Researcher: The site mixes greasy side chains with polar and charged ones, mostly on helices, so a binder has to cover nonpolar surface without stranding groups that prefer water. The target is the DNA/RNA-binding protein Alba from a Thermoplasmata archaeon, and the binder is a nanobody, numbered sequentially rather than by an antibody scheme.

Target: MTPRGGDDRPEIAYRETPTGHPIVFIGQKPTMTYVFQLVAQLHSGAGAVIVKARGNAIGKAVDVVEVVRRRLLQGQVTIGPISIDTERLTNRDGRDANVSSITISVARTASEPAPPAPPK

Starting nanobody: QVQLVESGGGPVEAGGSLRLSCAASGRITDDYAFAWFRQAPGKEREFLSVLILKYDIASIADSVKGRFTMSRDPAKITVYLQMNGLKPEDTAVYYCAAMDLDSDEDSDDGDDDLDWGQGTQVTVSS

Predicted starting complex, target first:
């Protein structure tokens, strides 16, 4: 469990994310933290992992997924579906804010044959 | 910060095996991940494997799956890369890296967040 900065998480009063796949929430930790977590979750038998981020973490979420796809697990993952949304969240000051969010599904490919030498 | 020392590299005939070791010292918690990379001359560094201590789960890049296995000694902070069926294209400097997954620091490309060993040369002759 990754600690967050106290109780500043905005309240969500909209919908529940479906369960059944692990979720990697992108926060303030280094990019490689989430990269390694995503790789581990993909290999632990889940087959698919949901990467989610809000606000200024959205760019990092894309970076995390692309590092895994391009550098660590070339040819072994498929990206999608991707969705974007607006979430109405209450900050710790009690004021509501609209925050953009992204949800990226990352799945291992079904194939197990050894690929050719990966491109750089 | 942790210190990492790789060992076990050297010359080996094609088809042979080597076991690389990475001895770690410093403040190591269960929130650490260890990784192996390699870099052949004139090429970019290639990710090989990662082991996350908290989950005790190792992942291996497809390019070496079935031939390389990452593991650790549960009694020591030492991680291993077992390399079987070695080929001349496996010739490279092999690096151990470590990262505290609970770190607050962020990096644009990710490599700056890792503690790196000095590397150990593996040379596979035909």
């Amino acid at each position: 469990m990754t600690p967050r900065g106290g109780d500043d998480r905005p309240e969500i009063a909209y919908r529940e994310t479906p369960t059944g796949h692990p979720i990697v929430f992108i926060g303030q930790k280094p990019t490689m933290t989430y990269v390694f977590q995503l790789v581990a979750q993909l290999h632990s038998g889940a087959g698919a992992v949901i990467v989610k981020a809000r606000g200024n973490a959205i760019g990092k979420a894309v970076d995390v997924v692309e590092v895994v796809r391009r550098r660590l697990l070339q040819g072994q993952v498929t990206i999608g579906p991707i969705s974007i949304d607006t979430e109405r969240l209450t900050n710790r000051d009690g004021r509501d804010a609209n925050v953009s969010s992204i949800t990226i599904s990352v799945a291992r490919t079904a194939s197990e044959p050894a690929p050719p030498a990966p491109p750089k | 910060q942790v210190q990492l020392v790789e060992s076990g590299g050297g010359p080996v005939e094609a088809g042979g095996s080597l076991r690389l070791s990475c001895a770690a010292s410093g403040r190591i918690t269960d929130d650490y991940a260890f990784a192996w990379f390699r870099q052949a001359p004139g090429k970019e560094r290639e990710f090989l494997s990662v082991l996350i201590l908290k989950y005790d789960i190792a992942s291996i890049a497809d390019s070496v799956k079935g031939r390389f296995t990452m593991s650790r000694d549960p009694a020591k902070i030492t991680v291993y890369l077992q390399m079987n069926g070695l080929k001349p294209e496996d010739t490279a400097v092999y690096y151990c890296a470590a990262m505290d997954l609970d770190s607050d620091e962020d990096s644009d490309d990710g490599d700056d967040d890792l503690d790196w060993g000095q590397g150990t040369q593996v040379t596979v002759s035909s």

Modeller: Every structure and binding effect here is computed, and would need confirming by experiment. Each variant is compared with the incumbent, the best design so far.

Researcher: The binder's Ala33, in CDR1, rests against the target's Phe36. Would alanine 33 to glycine help or hurt the predicted interaction?

Modeller: Hurt, and no reliable pose emerges. Losing the methyl group may remove a small contact and loosen the backbone.

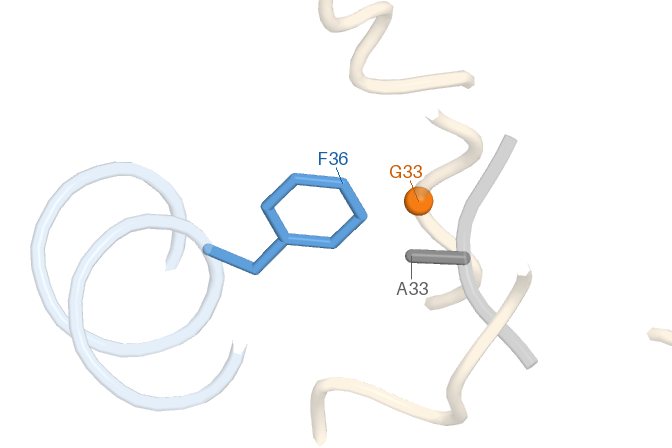
Alanine 33 to glycine near the target's Phe36, with the old side chain gray, the new one orange and target residues blue. The close-ups each come from a single predicted structure, whose polar contacts are dashed; some don't hold up in repeat predictions, and the text doesn't count them.

Researcher: Take alanine 33 to lysine with leucine 114 to phenylalanine, where CDR3's Leu114 only grazes the target's Phe36. Would I regret ordering that?

Modeller: Probably; predicted binding gets worse, and the pose is uncertain. A long, charged lysine may fit poorly beside the ring, but either substitution could be responsible.

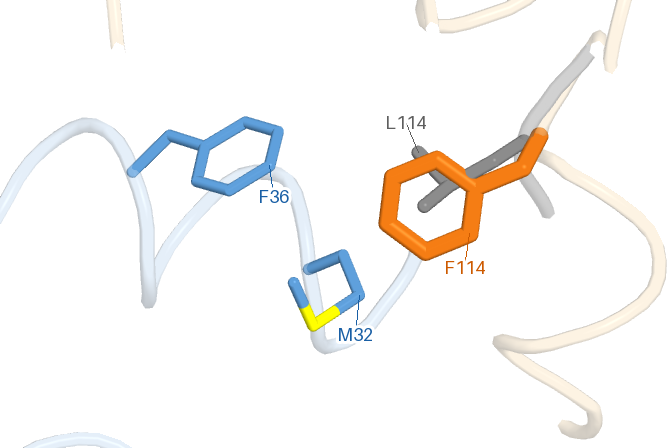
Leucine 114 to phenylalanine, laid onto the earlier pose, with the target's Met32 and Phe36.

Researcher: Asp106 in CDR3 brushes the target's Gln28 and Lys29. Does aspartate 106 to proline weaken or strengthen the association?

Modeller: Neither, as modelled. With no dependable pose, I can't say how the proline sits. The starting design stays.

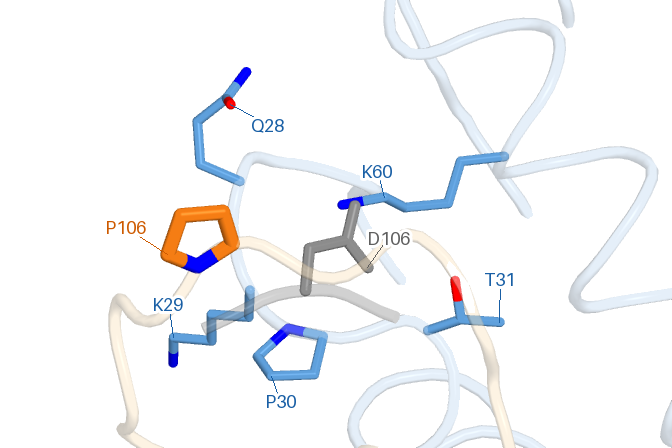
Aspartate 106 to proline, with the target's Gln28, Lys29, Pro30, Thr31 and Lys60.

Researcher: CDR3's Asp102 just reaches the target's Lys29. Good or bad for binding: aspartate 102 to asparagine?

Modeller: Neither in the prediction, so it isn't kept. That charge may matter little at this stage, though the pose is too uncertain to tell.

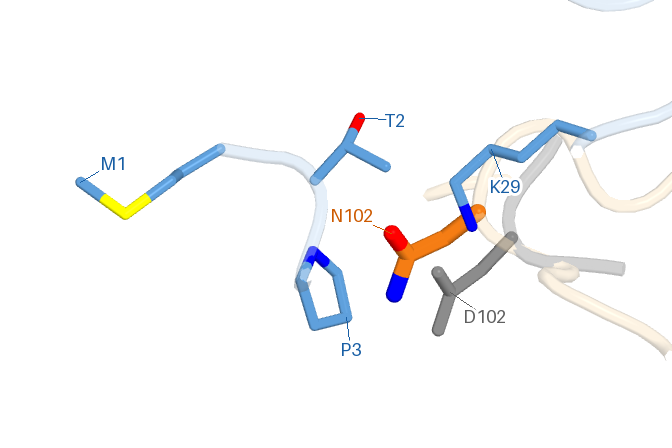
Aspartate 102 to asparagine, laid onto the earlier pose, with target residues including Lys29.

Researcher: Ser59 in CDR2 skims the target's Val39 and His43, while Gly110 in CDR3 has no lasting contact. True or false: with serine 59 to histidine and glycine 110 to proline, the binder no longer binds as well as the incumbent.

Modeller: False; it is predicted to bind better, and becomes the incumbent. The pose shifts. His59 lies against the target's Val39, His43 and Leu73 and hydrogen-bonds to His43, while Pro110 covers Thr31 and Met32. Elsewhere, the binder's Ile57 meets the target's Ala40, its Leu101 backbone hydrogen-bonds to Thr33, and its Asp111 forms a salt bridge with Arg71. Both substitutions add contact surface, and proline may stiffen the loop, but their shares can't be separated.

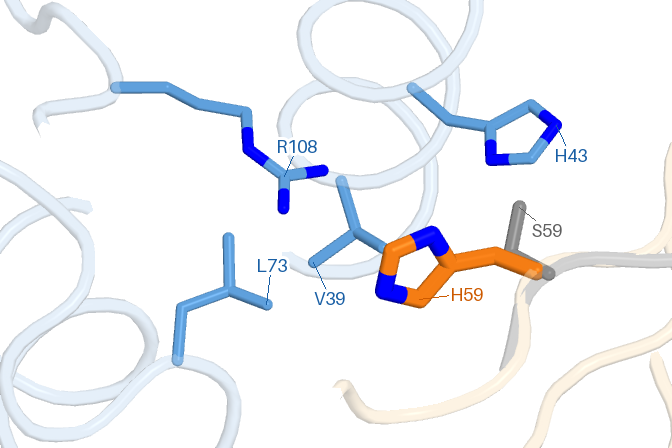
Serine 59 to histidine, the old binder laid onto the new pose, with the target's Val39, His43, Leu73 and Arg108.

Researcher: CDR2's Ile52 sits against the target's Phe36. Would isoleucine 52 to phenylalanine help or hurt?

Modeller: Help, by the prediction, and it is carried forward. Phe52 reaches both Phe36 and Ala40 on the target, probably because a broad ring covers more of this nonpolar helix face. The pose moves again: the binder's Ile57 leaves Ala40, and its His59 trades Leu73 for Ala40.

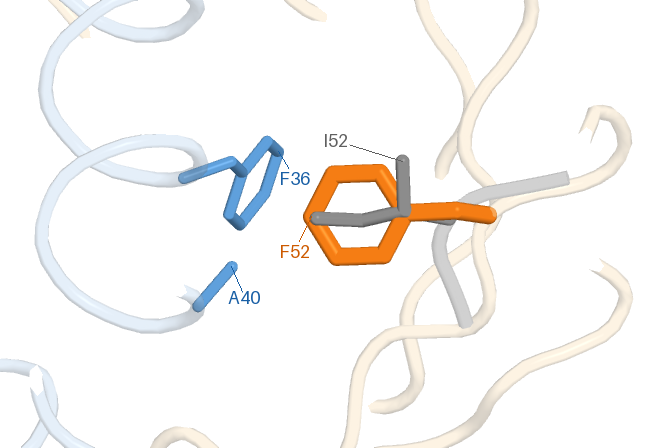
Isoleucine 52 to phenylalanine, with the target's Phe36 and Ala40.

Researcher: In this incumbent, Asp106 touches the target's Pro30, hydrogen-bonds to Thr31 and pairs with Lys60. CDR3's Asp113 lies on the target's Pro30 and Met32 and hydrogen-bonds to the backbone of Thr31 and Met32. Leu114 contacts the target's Met32 and Phe36. Would I regret ordering aspartate 106 to glutamine, aspartate 113 to isoleucine and leucine 114 to methionine together?

Modeller: Probably; predicted binding gets far worse. In a shifted pose, Gln106 only grazes the target's Gln28 and Pro30, Ile113 keeps the packing without the hydrogen bonds, and Met114 retains only Phe36. The binder's Asp62 also loses its salt bridge to the target's Arg108, Met99 leaves Pro30, and Leu101 loses its backbone bond to Thr33. Stripping so many polar links is a plausible cause, though no single substitution can be blamed.

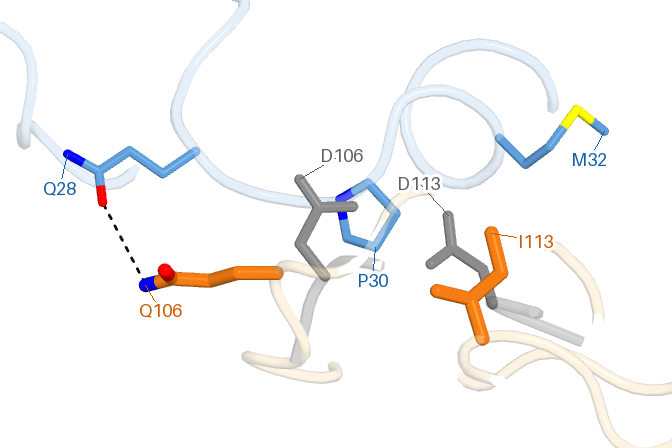
Aspartate 113 to isoleucine and aspartate 106 to glutamine, the old binder laid onto the new pose, with the target's Gln28, Pro30 and Met32.

Researcher: The binder's Ala33 now makes only glancing contact with the target's Phe36. Does alanine 33 to tyrosine weaken or strengthen the association?

Modeller: It is predicted to weaken it greatly, with no trustworthy pose. Taken with glycine and lysine, this suggests a spot that suits a small side chain and has little room for more.

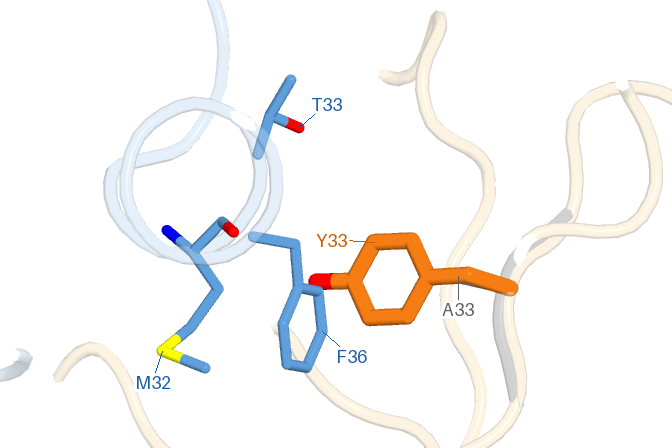
Alanine 33 to tyrosine, laid onto the earlier pose, with the target's Met32, Thr33 and Phe36.

Researcher: CDR3's Met99 touches the target's Pro30, Met32, Thr33 and Phe36. Good or bad for binding: methionine 99 to isoleucine?

Modeller: Good, as computed, giving a new incumbent. Ile99 keeps those partners except Thr33, so added contact doesn't explain it. A branched, less flexible side chain may lose less freedom on settling into this nonpolar patch.

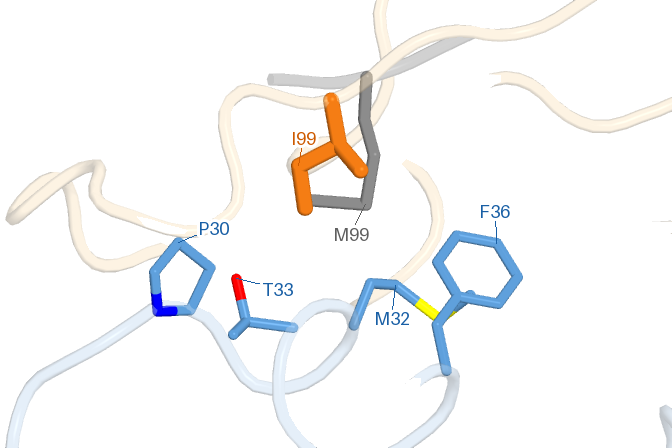
Methionine 99 to isoleucine, with the target's Pro30, Met32, Thr33 and Phe36.

Researcher: Lys54 in CDR2 is near the target's Arg9, another positive charge. True or false: with lysine 54 to glutamine, the binder no longer binds as well.

Modeller: False; it is expected to bind about equally well, and the incumbent stays. Gln54 holds no stable contact, while the binder's Asp106 gains a hydrogen bond to the target's Thr31. Water may already have screened the repulsion.

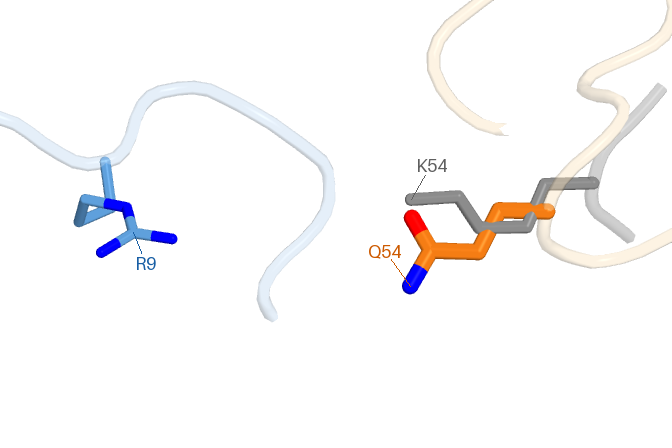
Lysine 54 to glutamine, with the target's Arg9.

Researcher: CDR2's Val50 contacts the target's Phe36, Asp102 now forms a salt bridge with its Lys29, and Asp113 still holds its Thr31 and Met32 backbone. Would valine 50 to isoleucine, aspartate 102 to arginine and aspartate 113 to valine together help or hurt?

Modeller: Hurt badly, in the prediction, and no convincing pose remains. Arginine would put like charges together, valine's side chain cannot hydrogen-bond, and isoleucine might crowd the ring. Any of these could contribute.

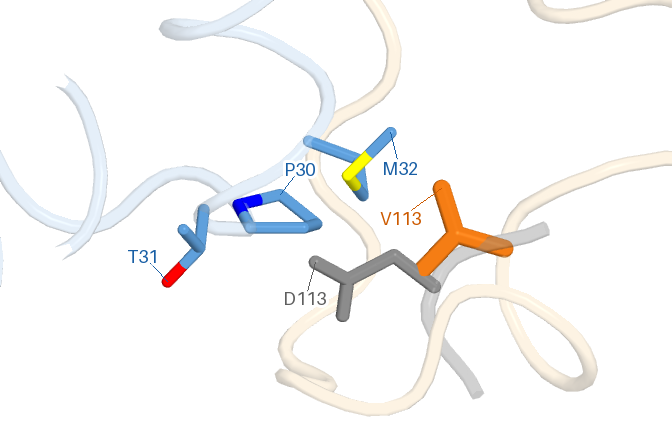
Aspartate 113 to valine, with the target's Pro30, Thr31 and Met32.

Researcher: CDR1's Ile28 has no regular contact, CDR2's Tyr55 brushes the target's Arg4 and Gly5, and His59 lies on its Ala40 and His43. Would I regret ordering isoleucine 28 to valine, tyrosine 55 to asparagine and histidine 59 to valine?

Modeller: No, predicted binding improves, and all three are carried forward. Val28 and Asn55 make no steady contact, Val59 keeps the histidine's partners, and the binder's Asp62 stops touching the target's Gln76. Valine may suit that helix surface, but the contacts neither explain the gain nor assign it.

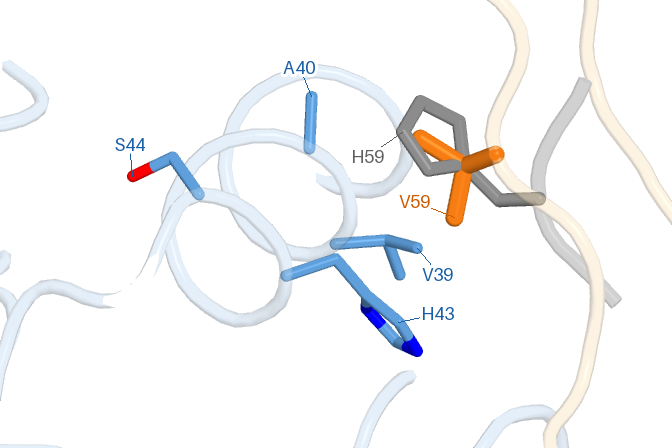
Histidine 59 to valine, with the target's Val39, Ala40, His43 and Ser44.

Researcher: Phe52 covers the target's Phe36 and Ala40. Does phenylalanine 52 to alanine weaken or strengthen the association?

Modeller: Weakens it, as modelled. Ala52 holds neither contact, presumably because a methyl group cannot span the gap.

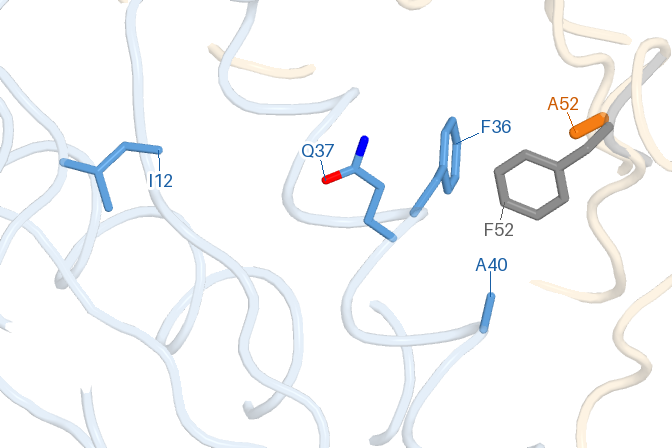
Phenylalanine 52 to alanine, with the target's Ile12, Phe36, Gln37 and Ala40.

Researcher: Asp113 rests on the target's Pro30 and Met32 and bonds to the backbone of Thr31 and Met32. Good or bad for binding: aspartate 113 to glutamine?

Modeller: Neither, by the prediction, so aspartate stays. Gln113 preserves those contacts and adds packing on Thr31, while the binder's Pro110 loses the target's Thr31 and Val67. Hydrogen bonding seems to matter more here than charge, which fits the poor showing of the variants containing isoleucine or valine at 113.

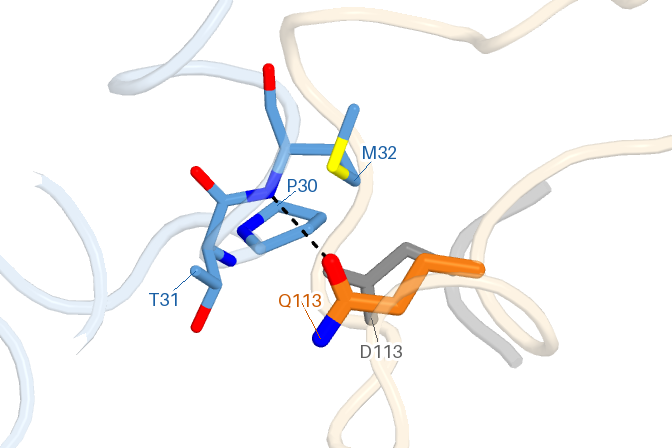
Aspartate 113 to glutamine, with the target's Pro30, Thr31 and Met32.

Researcher: Back to Phe52, on the target's Phe36 and Ala40. True or false: with phenylalanine 52 to asparagine, the binder no longer binds as well.

Modeller: True, it is predicted to bind less well. Asn52 finds no lasting partner, and the binder's framework Phe47 also loses the target's Phe36. With the isoleucine and alanine results, this points to a need for nonpolar bulk.

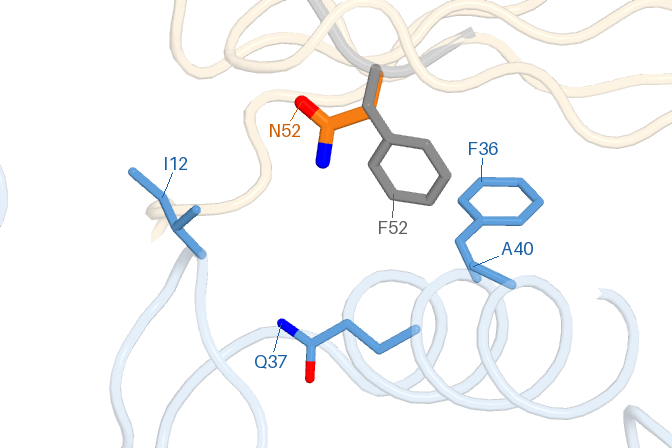
Phenylalanine 52 to asparagine, with the target's Ile12, Phe36, Gln37 and Ala40.

Researcher: CDR1's Asp31 has no stable contact, Val59 touches the target's Ala40 and His43, and CDR3's Ser103 touches its Pro30. Would aspartate 31 to asparagine, valine 59 to asparagine and serine 103 to alanine help or hurt?

Modeller: Hurt, as computed. Asn31 stays unengaged, Ala103 keeps Pro30, and Asn59 keeps both partners and adds a hydrogen bond to His43. The binder's Asp62 also regains the target's Gln76. These contacts don't account for the loss, though partly burying an amide might cost more than its bond repays.

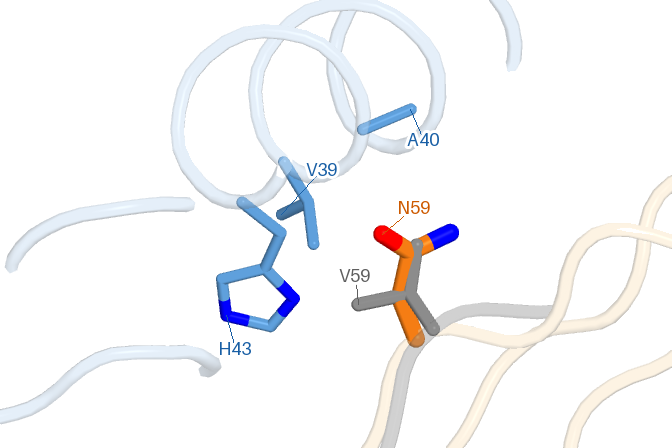
Valine 59 to asparagine, with the target's Val39, Ala40 and His43.

Researcher: Which design comes out best overall?

Modeller: The one carrying Val28, Phe52, Asn55, Val59, Ile99 and Pro110. It is predicted to bind far better than the start, with a confidently modelled interface.

Final nanobody: QVQLVESGGGPVEAGGSLRLSCAASGRVTDDYAFAWFRQAPGKEREFLSVLFLKNDIAVIADSVKGRFTMSRDPAKITVYLQMNGLKPEDTAVYYCAAIDLDSDEDSDDPDDDLDWGQGTQVTVSS

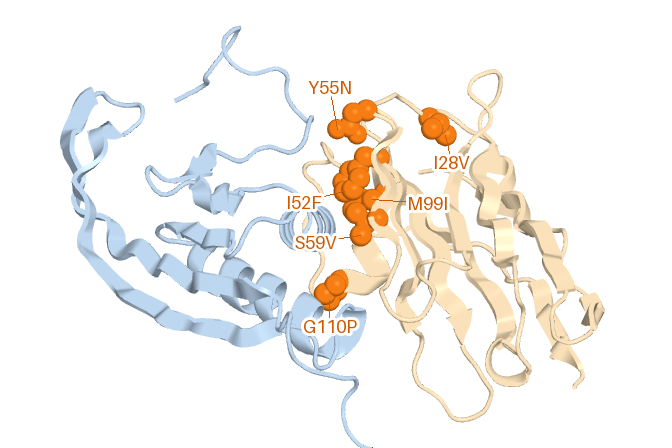
The final complex, target pale blue and binder pale orange, with side chains that differ from the start as orange spheres.

Researcher: So what does this target want from a binder?

Modeller: The predictions favor a nonpolar cluster around the target's Phe36, supplied by the binder's Ala35, Phe47, Val50, Phe52, Ile99 and Leu114. Single substitutions support a large aromatic at 52 and isoleucine over methionine at 99. Val59 on the target's Ala40 and His43, and Pro110 on its Thr31, Met32 and Val67, extend the packing, though neither is tested alone.

Around that cluster, the model favors a side chain at binder position 113 that can hydrogen-bond to the target's Thr31 and Met32 backbone, and Leu101's backbone bonded to its Thr33. The binder's aspartates 62, 102, 106 and 111 pair with the target's Arg108, Lys29, Lys60 and Arg71, respectively, although their individual worth is unsettled. The predictions argue against glycine or bulk at binder position 33, a small or polar residue at 52, and combinations that strip CDR3 of its polar links.